The starting design is a nanobody that lays its CDR3 loop across a helical face of its target, a type III secretion protein.

Target sequence: MQYNDTYPQMMACRQLAMEQNQKLFDQANALSRSAFQLLERPDLDSELFDQYLHLRGKAEALFREAIDHLGVLNEHFPAPSSLHENERSRNVQIAKEVA

Starting nanobody: QVQLQESGGGLVQAGGSLRLSCAASGRPISRYTMGWYRQAPGKEREFVATISRGGSTYYADSVKGRFTISRDNAKNTVYLQMNSLKPEDTAVYYCAADGPDVDEEVAGLEAIYDYWGQGTQVTVSS

Predicted structure:
């Protein structure tokens, strides 16, 4: 069932973290699309442009959060392809990062 | 800067109803998209309902048909009418506000709100 308890547990944690990370990127992209749609309104004026800037600012902040989260998750739960290079060395490295 | 204060929470039996109020001060809510969120113990805060500046309403699937969000700009207050309450509706309910208007795609995203109330407890007993 398991090769060893650390590796299957780490891969499950990585998958959950990647799912959360994709959710952050999806939300940031949704905010960006909604912001851009304000510019397409036929009643566009200075107030709508200010609303666009506010929504765009929220999208940018969420993109930065998603990028930062991606960096942290890759540091704590390395990608499967990098794990194939040396699983024993990676298990030791993971133990150091968790400690 | 807008300040939000929820009220109307309490203990109710399953099948019952409650109306939550969110009184705003400092700014007129007519300029704000308003929302309700809830957080049960040990769970992430989740979207309940949003009402746009123009009065369009959006609901989480779990509450559609049972909950109604409304606004009274003259009283500077937003309401959440909760009917057919279930034990799974037990949570702290938060009122939220932000200036940008929203569409259906982003209406449920917590990230759109900068201003939050302190919450009111709703407990639904079986």
């Amino acid at each position: 069932m398991q090769y060893n308890d650390t590796y299957p547990q780490m891969m499950a944690c990585r998958q959950l973290a990647m799912e959360q990370n994709q959710k952050l990127f999806d939300q940031a992209n949704a905010l960006s699309r909604s912001a851009f749609q304000l510019l397409e309104r036929p009643d566009l004026d200075s107030e709508l442009f200010d609303q666009y800037l506010h929504l765009r600012g929220k999208a940018e902040a969420l993109f930065r959060e998603a990028i930062d989260h991606l960096g942290v998750l890759n540091e704590h739960f390395p990608a499967p392809s990098s794990l194939h290079e040396n699983e024993r060395s990676r298990n030791v490295q993971i133990a150091k990062e968790v400690a | 800067q807008v300040q939000l204060q929820e009220s109307g929470g309490g203990l109710v039996q399953a099948g019952g109803s409650l109306r939550l109020s969110c009184a705003a001060s400092g700014r007129p809510i007519s300029r704000y998209t308003m929302g309700w969120y809830r957080q049960a113990p040990g769970k992430e805060r989740e979207f309940v309902a949003t009402i746009s500046r123009g009065g369009s309403t959006y609901y989480a699937d779990s509450v559609k048909g049972r909950f109604t969000i409304s606004r009274d700009n003259a009283k500077n207050t937003v309401y959440l009418q909760m009917n057919s309450l279930k034990p799974e509706d037990t949570a702290v309910y938060y009122c939220a506000a932000d200036g940008p208007d929203v569409d259906e795609e982003v209406a449920g995203l917590e990230a759109i709100y900068d201003y939050w109330g302190q919450g009111t407890q709703v407990t639904v007993s079986s």

Residues are numbered sequentially along each chain, not by an antibody scheme. The binder's Pro100, Val106 and Leu109 cover a patch around target Leu31 and Leu55. Salt bridges join binder Arg53 in CDR2 to target Glu47, binder Glu105 to target Arg33, and binder Asp98 and Asp114 to target Lys58.

All structures and binding changes here are computed, not measured. Each trial edits the best design so far, called the template.

Binder Val106 rests against target Ala30, Leu31 and Ser34. What does Val106 to Pro do?

Result: Predicted affinity decreases sharply, and the variant cannot be placed reliably on the target. Proline restricts the backbone and removes an amide hydrogen, which may distort this stretch of the loop.

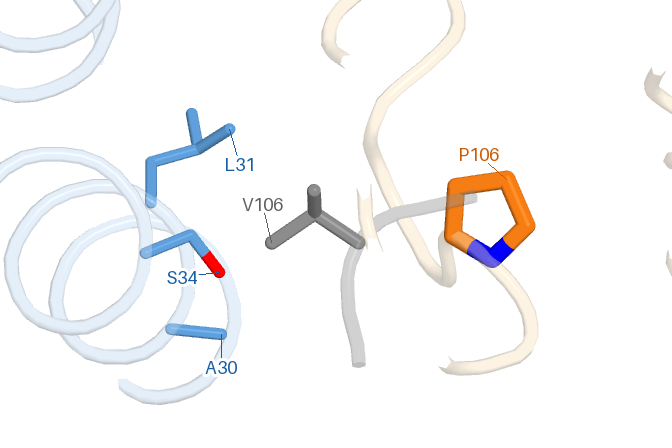
Val106 to Pro on the template's pose near target Ala30, Leu31 and Ser34, with the old side chain gray, the new one orange and target residues blue. These views use one predicted model apiece and draw its polar contacts as dashes; the text counts only contacts that most of the models share.

Binder Asp98 pairs with target Lys58. How does Asp98 to Glu, which keeps the charge, compare?

Result: There is a large decrease in predicted affinity, with no dependable pose. The extra methylene may make the side chain too long for this site.

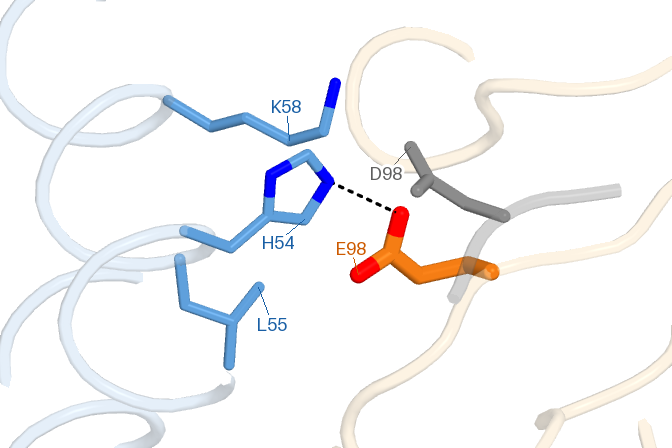
Asp98 to Glu beside target His54, Leu55 and Lys58.

Binder Pro100 lies against target His54 and Leu55, binder Ala107 has no steady contact, and binder Ile112 grazes target Leu31 and Lys58. What follows from Pro100 to Val, Ala107 to Leu and Ile112 to Phe together?

Result: Predicted affinity is essentially unchanged, so the template stays. Phe112 packs against target Leu31 and Leu55 and makes a backbone hydrogen bond to Lys58, but Val100 touches only lightly, Leu107 finds no partner and binder Arg53 loses its salt bridge. Gains and losses may cancel.

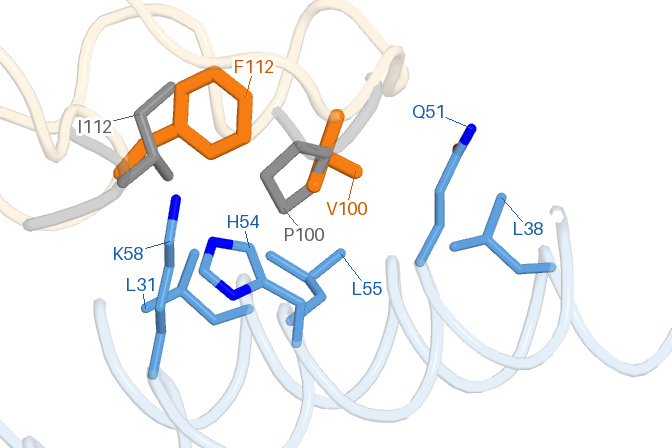
Pro100 to Val and Ile112 to Phe among target Leu31, His54, Leu55 and Lys58.

Binder Arg53 pairs with target Glu47, binder Asp101 makes a backbone hydrogen bond to target Gln51, and binder Val106 covers target Leu31. What about Arg53 to His, Asp101 to Asn and Val106 to Ala?

Result: Predicted affinity decreases greatly, and the pose is uncertain. Alanine may leave the nonpolar patch poorly covered, though any of the edits could contribute.

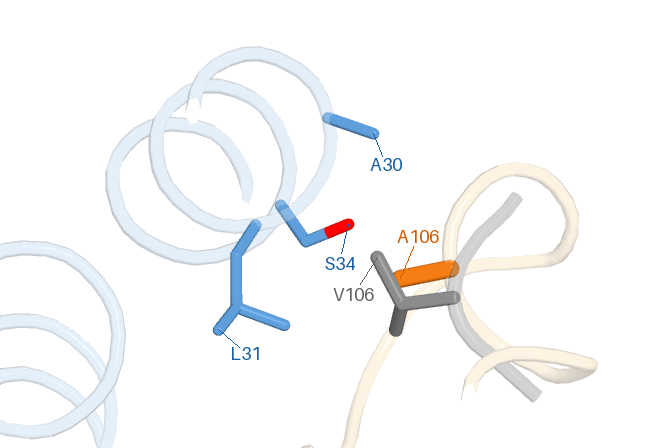
Val106 to Ala near target Ala30, Leu31 and Ser34.

Binder Arg53 and Glu105 form salt bridges with target Glu47 and Arg33, while binder Asp103 hydrogen-bonds to target Ser34. How do Arg53 to Thr, Asp103 to Leu and Glu105 to Gln fare?

Result: Predicted affinity decreases, and no reliable placement emerges. Removing three charged side chains at once probably weakens the polar pairing around the patch.

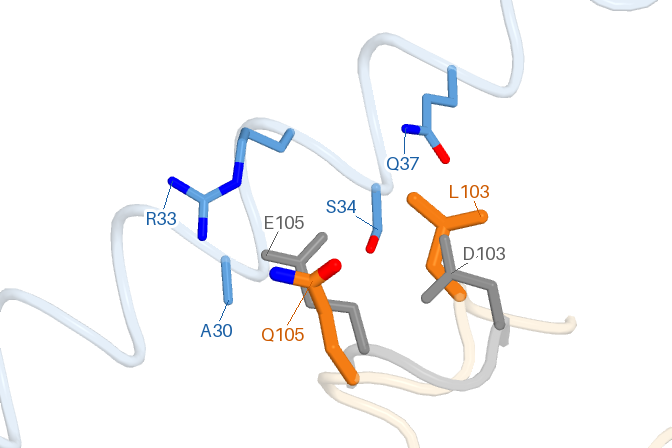
Asp103 to Leu and Glu105 to Gln on the template's pose, near target Arg33 and Ser34.

Binder Asp101 has its backbone bond to target Gln51, and binder Glu105 reaches target Ala30 and Arg33. What happens with Asp101 to Ser and Glu105 to Asp?

Result: A steep decrease in predicted affinity follows, without a trustworthy pose. The shorter acid may fail to reach target Arg33, but the serine could matter too.

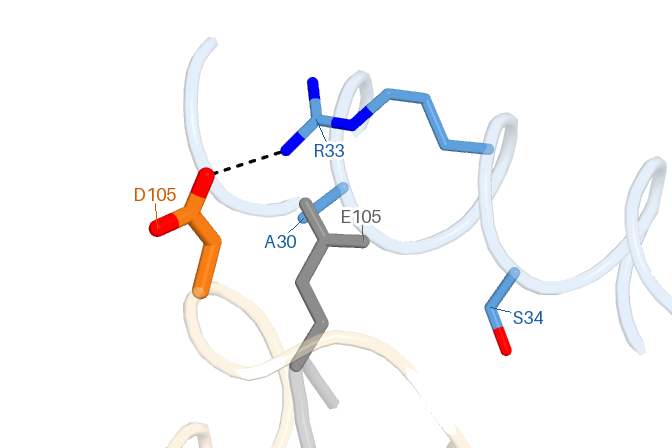
Glu105 to Asp beside target Ala30, Arg33 and Ser34.

Binder Ile112 only brushes target Leu31 and Lys58. What does Ile112 to Phe do alone?

Result: Predicted affinity increases, and Phe112 enters the template. It settles against target Leu31 and Leu55 and makes a backbone hydrogen bond to Lys58. The larger ring probably covers the leucines well enough to outweigh the loss of polar bonds at binder Arg53, Asp101 and Asp103.

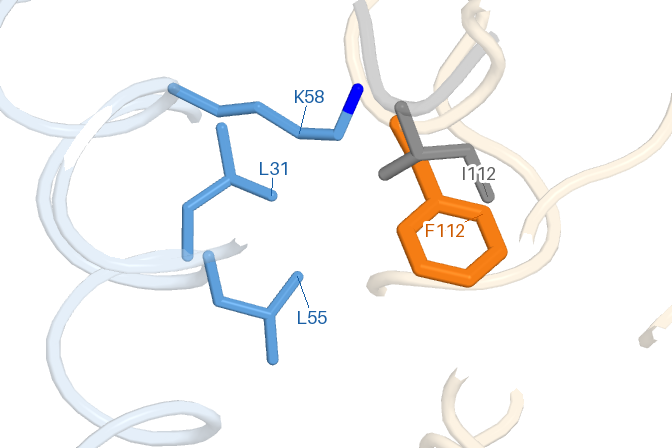
Ile112 to Phe with target Leu31, Leu55 and Lys58.

Binder Pro100 now sits against target Gln51 and Leu55. How does Pro100 to Val fare here?

Result: Predicted affinity decreases. Valine keeps both contacts and adds target His54, so contacts do not explain the outcome. Proline's rigidity may help this version of the loop.

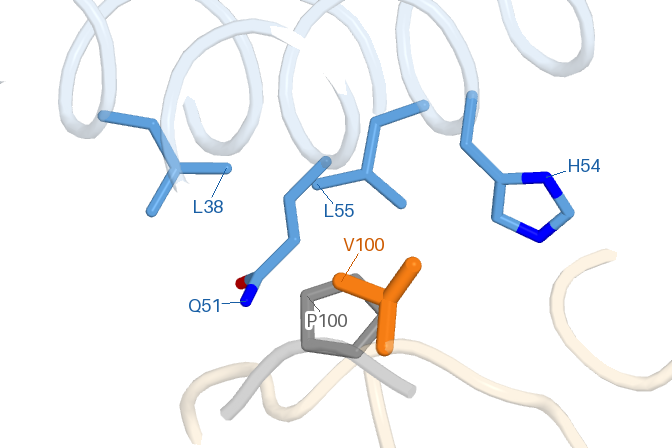
Pro100 to Val near target Leu38, Gln51, His54 and Leu55.

Binder Arg53 now skims target Glu47 and Gln51, binder Leu109 rests on target Gln27, and binder Tyr113 grazes target Lys58. What comes of Arg53 to Lys, Leu109 to Thr and Tyr113 to Ile?

Result: The decrease in predicted affinity is large, and the binding pose is unresolved. Threonine and isoleucine both branch next to the backbone and may disturb the loop, though neither is tested alone.

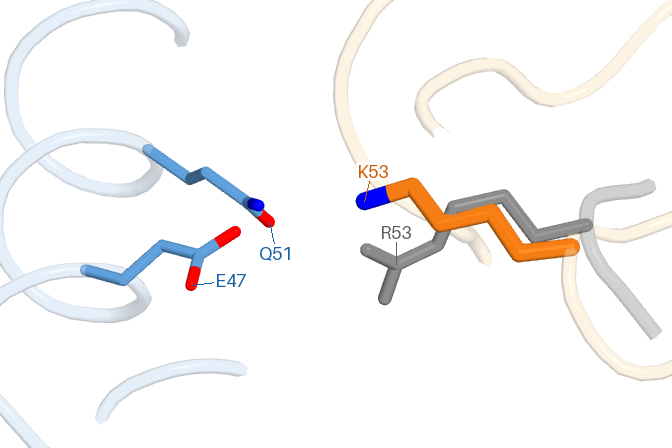
Arg53 to Lys near target Glu47 and Gln51.

Binder Arg53 still skims target Glu47 and Gln51, while binder Asp98 packs and hydrogen-bonds with target His54 and pairs with Lys58. What do Arg53 to Lys and Asp98 to Asn do?

Result: Predicted affinity increases, and both edits are carried forward. Lys53 only brushes target Gln51, as Asn98 does target His54 and Lys58. Binder Asp101, however, gains a salt bridge to target Arg41 and regains its backbone bond to Gln51, and the backbone bond to target Lys58 passes from binder Phe112 to Ala111. The benefit may come from the loop settling differently.

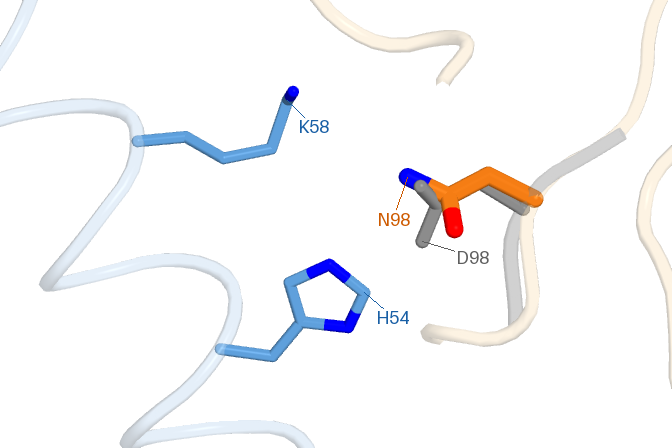
Asp98 to Asn beside target His54 and Lys58.

Binder Lys53 and Gly99 lightly touch target Gln51, and binder Pro100 lies against target Gln51, His54 and Leu55. What about Lys53 to Arg, Gly99 to Lys and Pro100 to Val?

Result: This combination decreases predicted affinity. Arg53 pairs with target Glu47 again, Lys99 grazes target Gln51, and Val100 keeps proline's partners. Despite gains at binder Asp103 and Glu105, the cost may lie in binder Asp101 losing target Arg41 and binder Val102 leaving target Leu55.

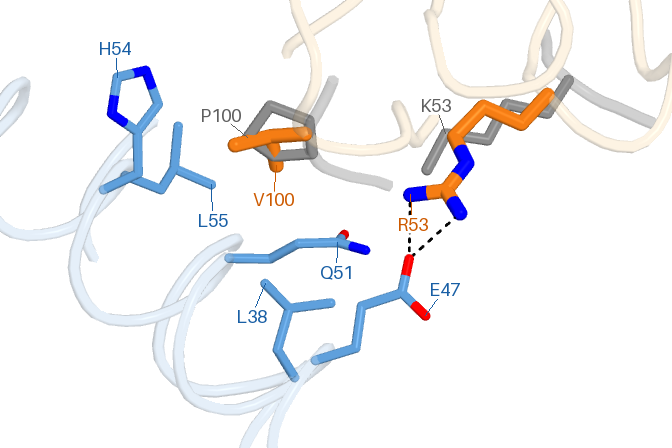
Pro100 to Val and Lys53 to Arg among target Glu47, Gln51, His54 and Leu55.

With binder Pro100 still against target Gln51, His54 and Leu55, what does Pro100 to Val do by itself in this template?

Result: Predicted affinity decreases. Valine packs against target Leu38 and Gln51, binder Asp101 loses both its polar bonds, and binder Val102 leaves target Leu55. The edit seems to unsettle its neighbours in this setting.

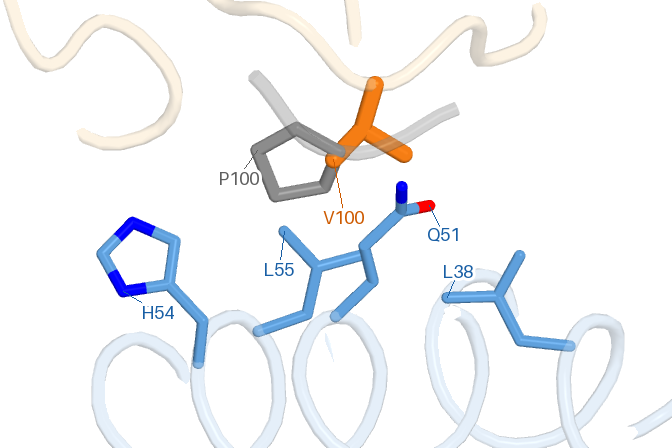
Pro100 to Val with target Leu38, Gln51, His54 and Leu55.

Binder Phe112 rests on target Leu55, and binder Asp114 hydrogen-bonds to target His54 and pairs with Lys58. How do Phe112 to Trp and Asp114 to Arg fare?

Result: Predicted affinity decreases sharply, leaving no credible pose. Arginine probably repels target Lys58, and tryptophan may be too bulky, but the two effects cannot be separated.

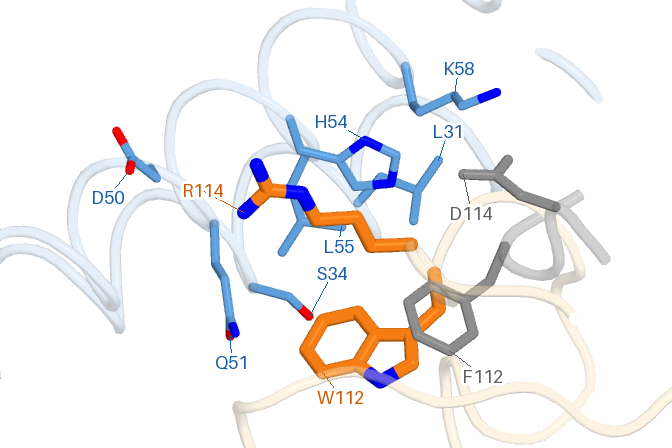
Phe112 to Trp and Asp114 to Arg near target Leu31, His54, Leu55 and Lys58.

Binder Asn98 brushes target His54 and Lys58, binder Gly99 grazes target Gln51, and binder Pro100 meets target Gln51, His54 and Leu55. What follows from Asn98 to Ser, Gly99 to Lys and Pro100 to Val?

Result: Predicted affinity increases, and all three edits join the template. Ser98 has no steady contact, Lys99 lies against target His54, and Val100 keeps proline's partners. Binder Asp103, Leu109 and Asp114 gain contacts, while binder Asp101, Val102 and Val106 lose some. The earlier variant with Lys99 and Val100 has Arg53 and Asn98, so the pair's value appears to depend on those positions. A small serine may give the loop room to adjust.

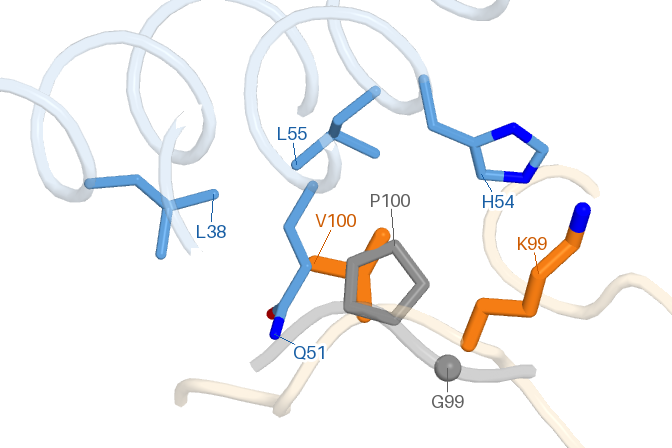
Pro100 to Val and Gly99 to Lys near target Gln51, His54 and Leu55.

Binder Lys99 lies on target His54, binder Asp101 has its backbone bond to target Gln51, and binder Asp114 holds target His54 and Lys58. What do Lys99 to Met, Asp101 to Thr and Asp114 to Ser do?

Result: A large decrease in predicted affinity comes with an uncertain pose. Losing the acid that faces target Lys58 is a plausible cause, though the other edits may share in it.

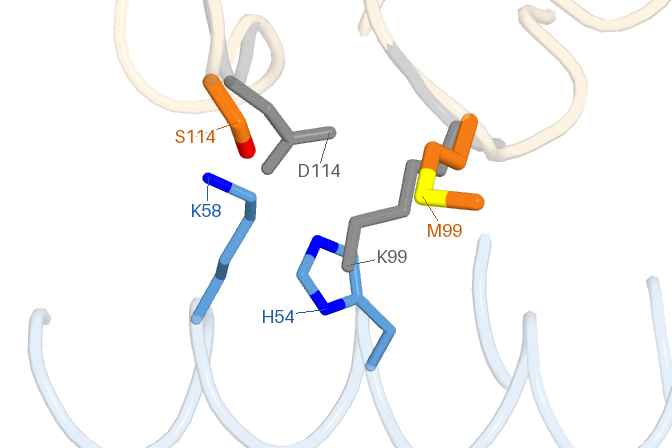
Lys99 to Met and Asp114 to Ser on the template's pose, beside target His54 and Lys58.

Binder Ser52 has no steady contact, binder Lys99 meets target His54, and binder Glu105 reaches target Ala30 and Arg33. What happens with Ser52 to Lys, Lys99 to Leu and Glu105 to Asp?

Result: Predicted affinity decreases greatly, and the pose shifts. Leu99 packs against target Leu48 and Gln51 with a backbone hydrogen bond to Arg41, while binder Lys52 and Asp105 have no steady partners. New packing by binder Ala111 and Phe112 apparently cannot repay the lost salt bridge to target Arg33 and the hydrogen bonds lost at binder Asp101 and Asp103.

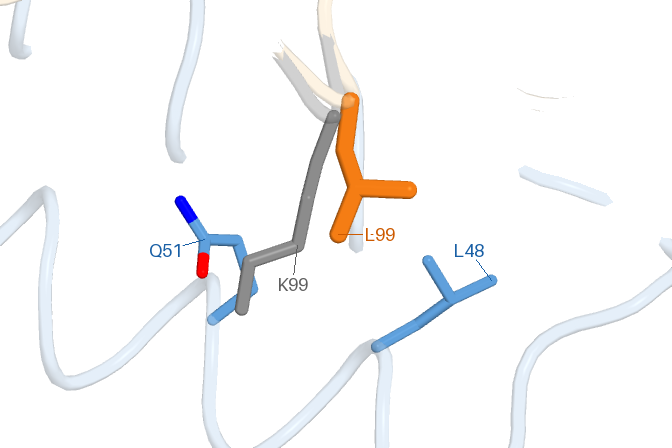
Lys99 to Leu near target Leu48 and Gln51, with the template laid onto the variant's pose.

The best design overall carries Arg53 to Lys, Asp98 to Ser, Gly99 to Lys, Pro100 to Val and Ile112 to Phe, and its predicted affinity is far higher than the start's.

Final nanobody: QVQLQESGGGLVQAGGSLRLSCAASGRPISRYTMGWYRQAPGKEREFVATISKGGSTYYADSVKGRFTISRDNAKNTVYLQMNSLKPEDTAVYYCAASKVDVDEEVAGLEAFYDYWGQGTQVTVSS

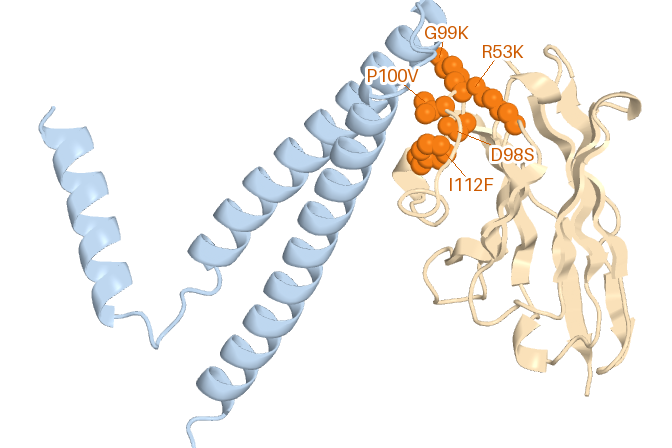
The final complex, with the target pale blue, the binder pale orange and side chains that differ from the start as orange spheres.

The predictions favor a CDR3 that covers target Leu31 and Leu55 with nonpolar side chains: the binder's Val100, Val106, Leu109 and Phe112, the last being the only edit to increase predicted affinity alone. Around this core they favor acids, with binder Glu105 reaching target Arg33, binder Asp103 bonding to target Ser34, and binder Asp114 engaging target His54 and Lys58. Binder Lys99 adds packing on that histidine, and binder Asp101 and Ala111 make backbone bonds to target Gln51 and Lys58.

Not every salt bridge is needed, since the best design does without those at binder positions 53 and 98. At binder position 100, the predictions prefer proline when valine is the only edit, and favor valine only alongside Lys53, Ser98 and Lys99. They argue against proline at 106 and glutamate at 98 and, less certainly because those edits come in groups, against shrinking Val106 or Leu109, shortening Glu105 or removing the acid at 114.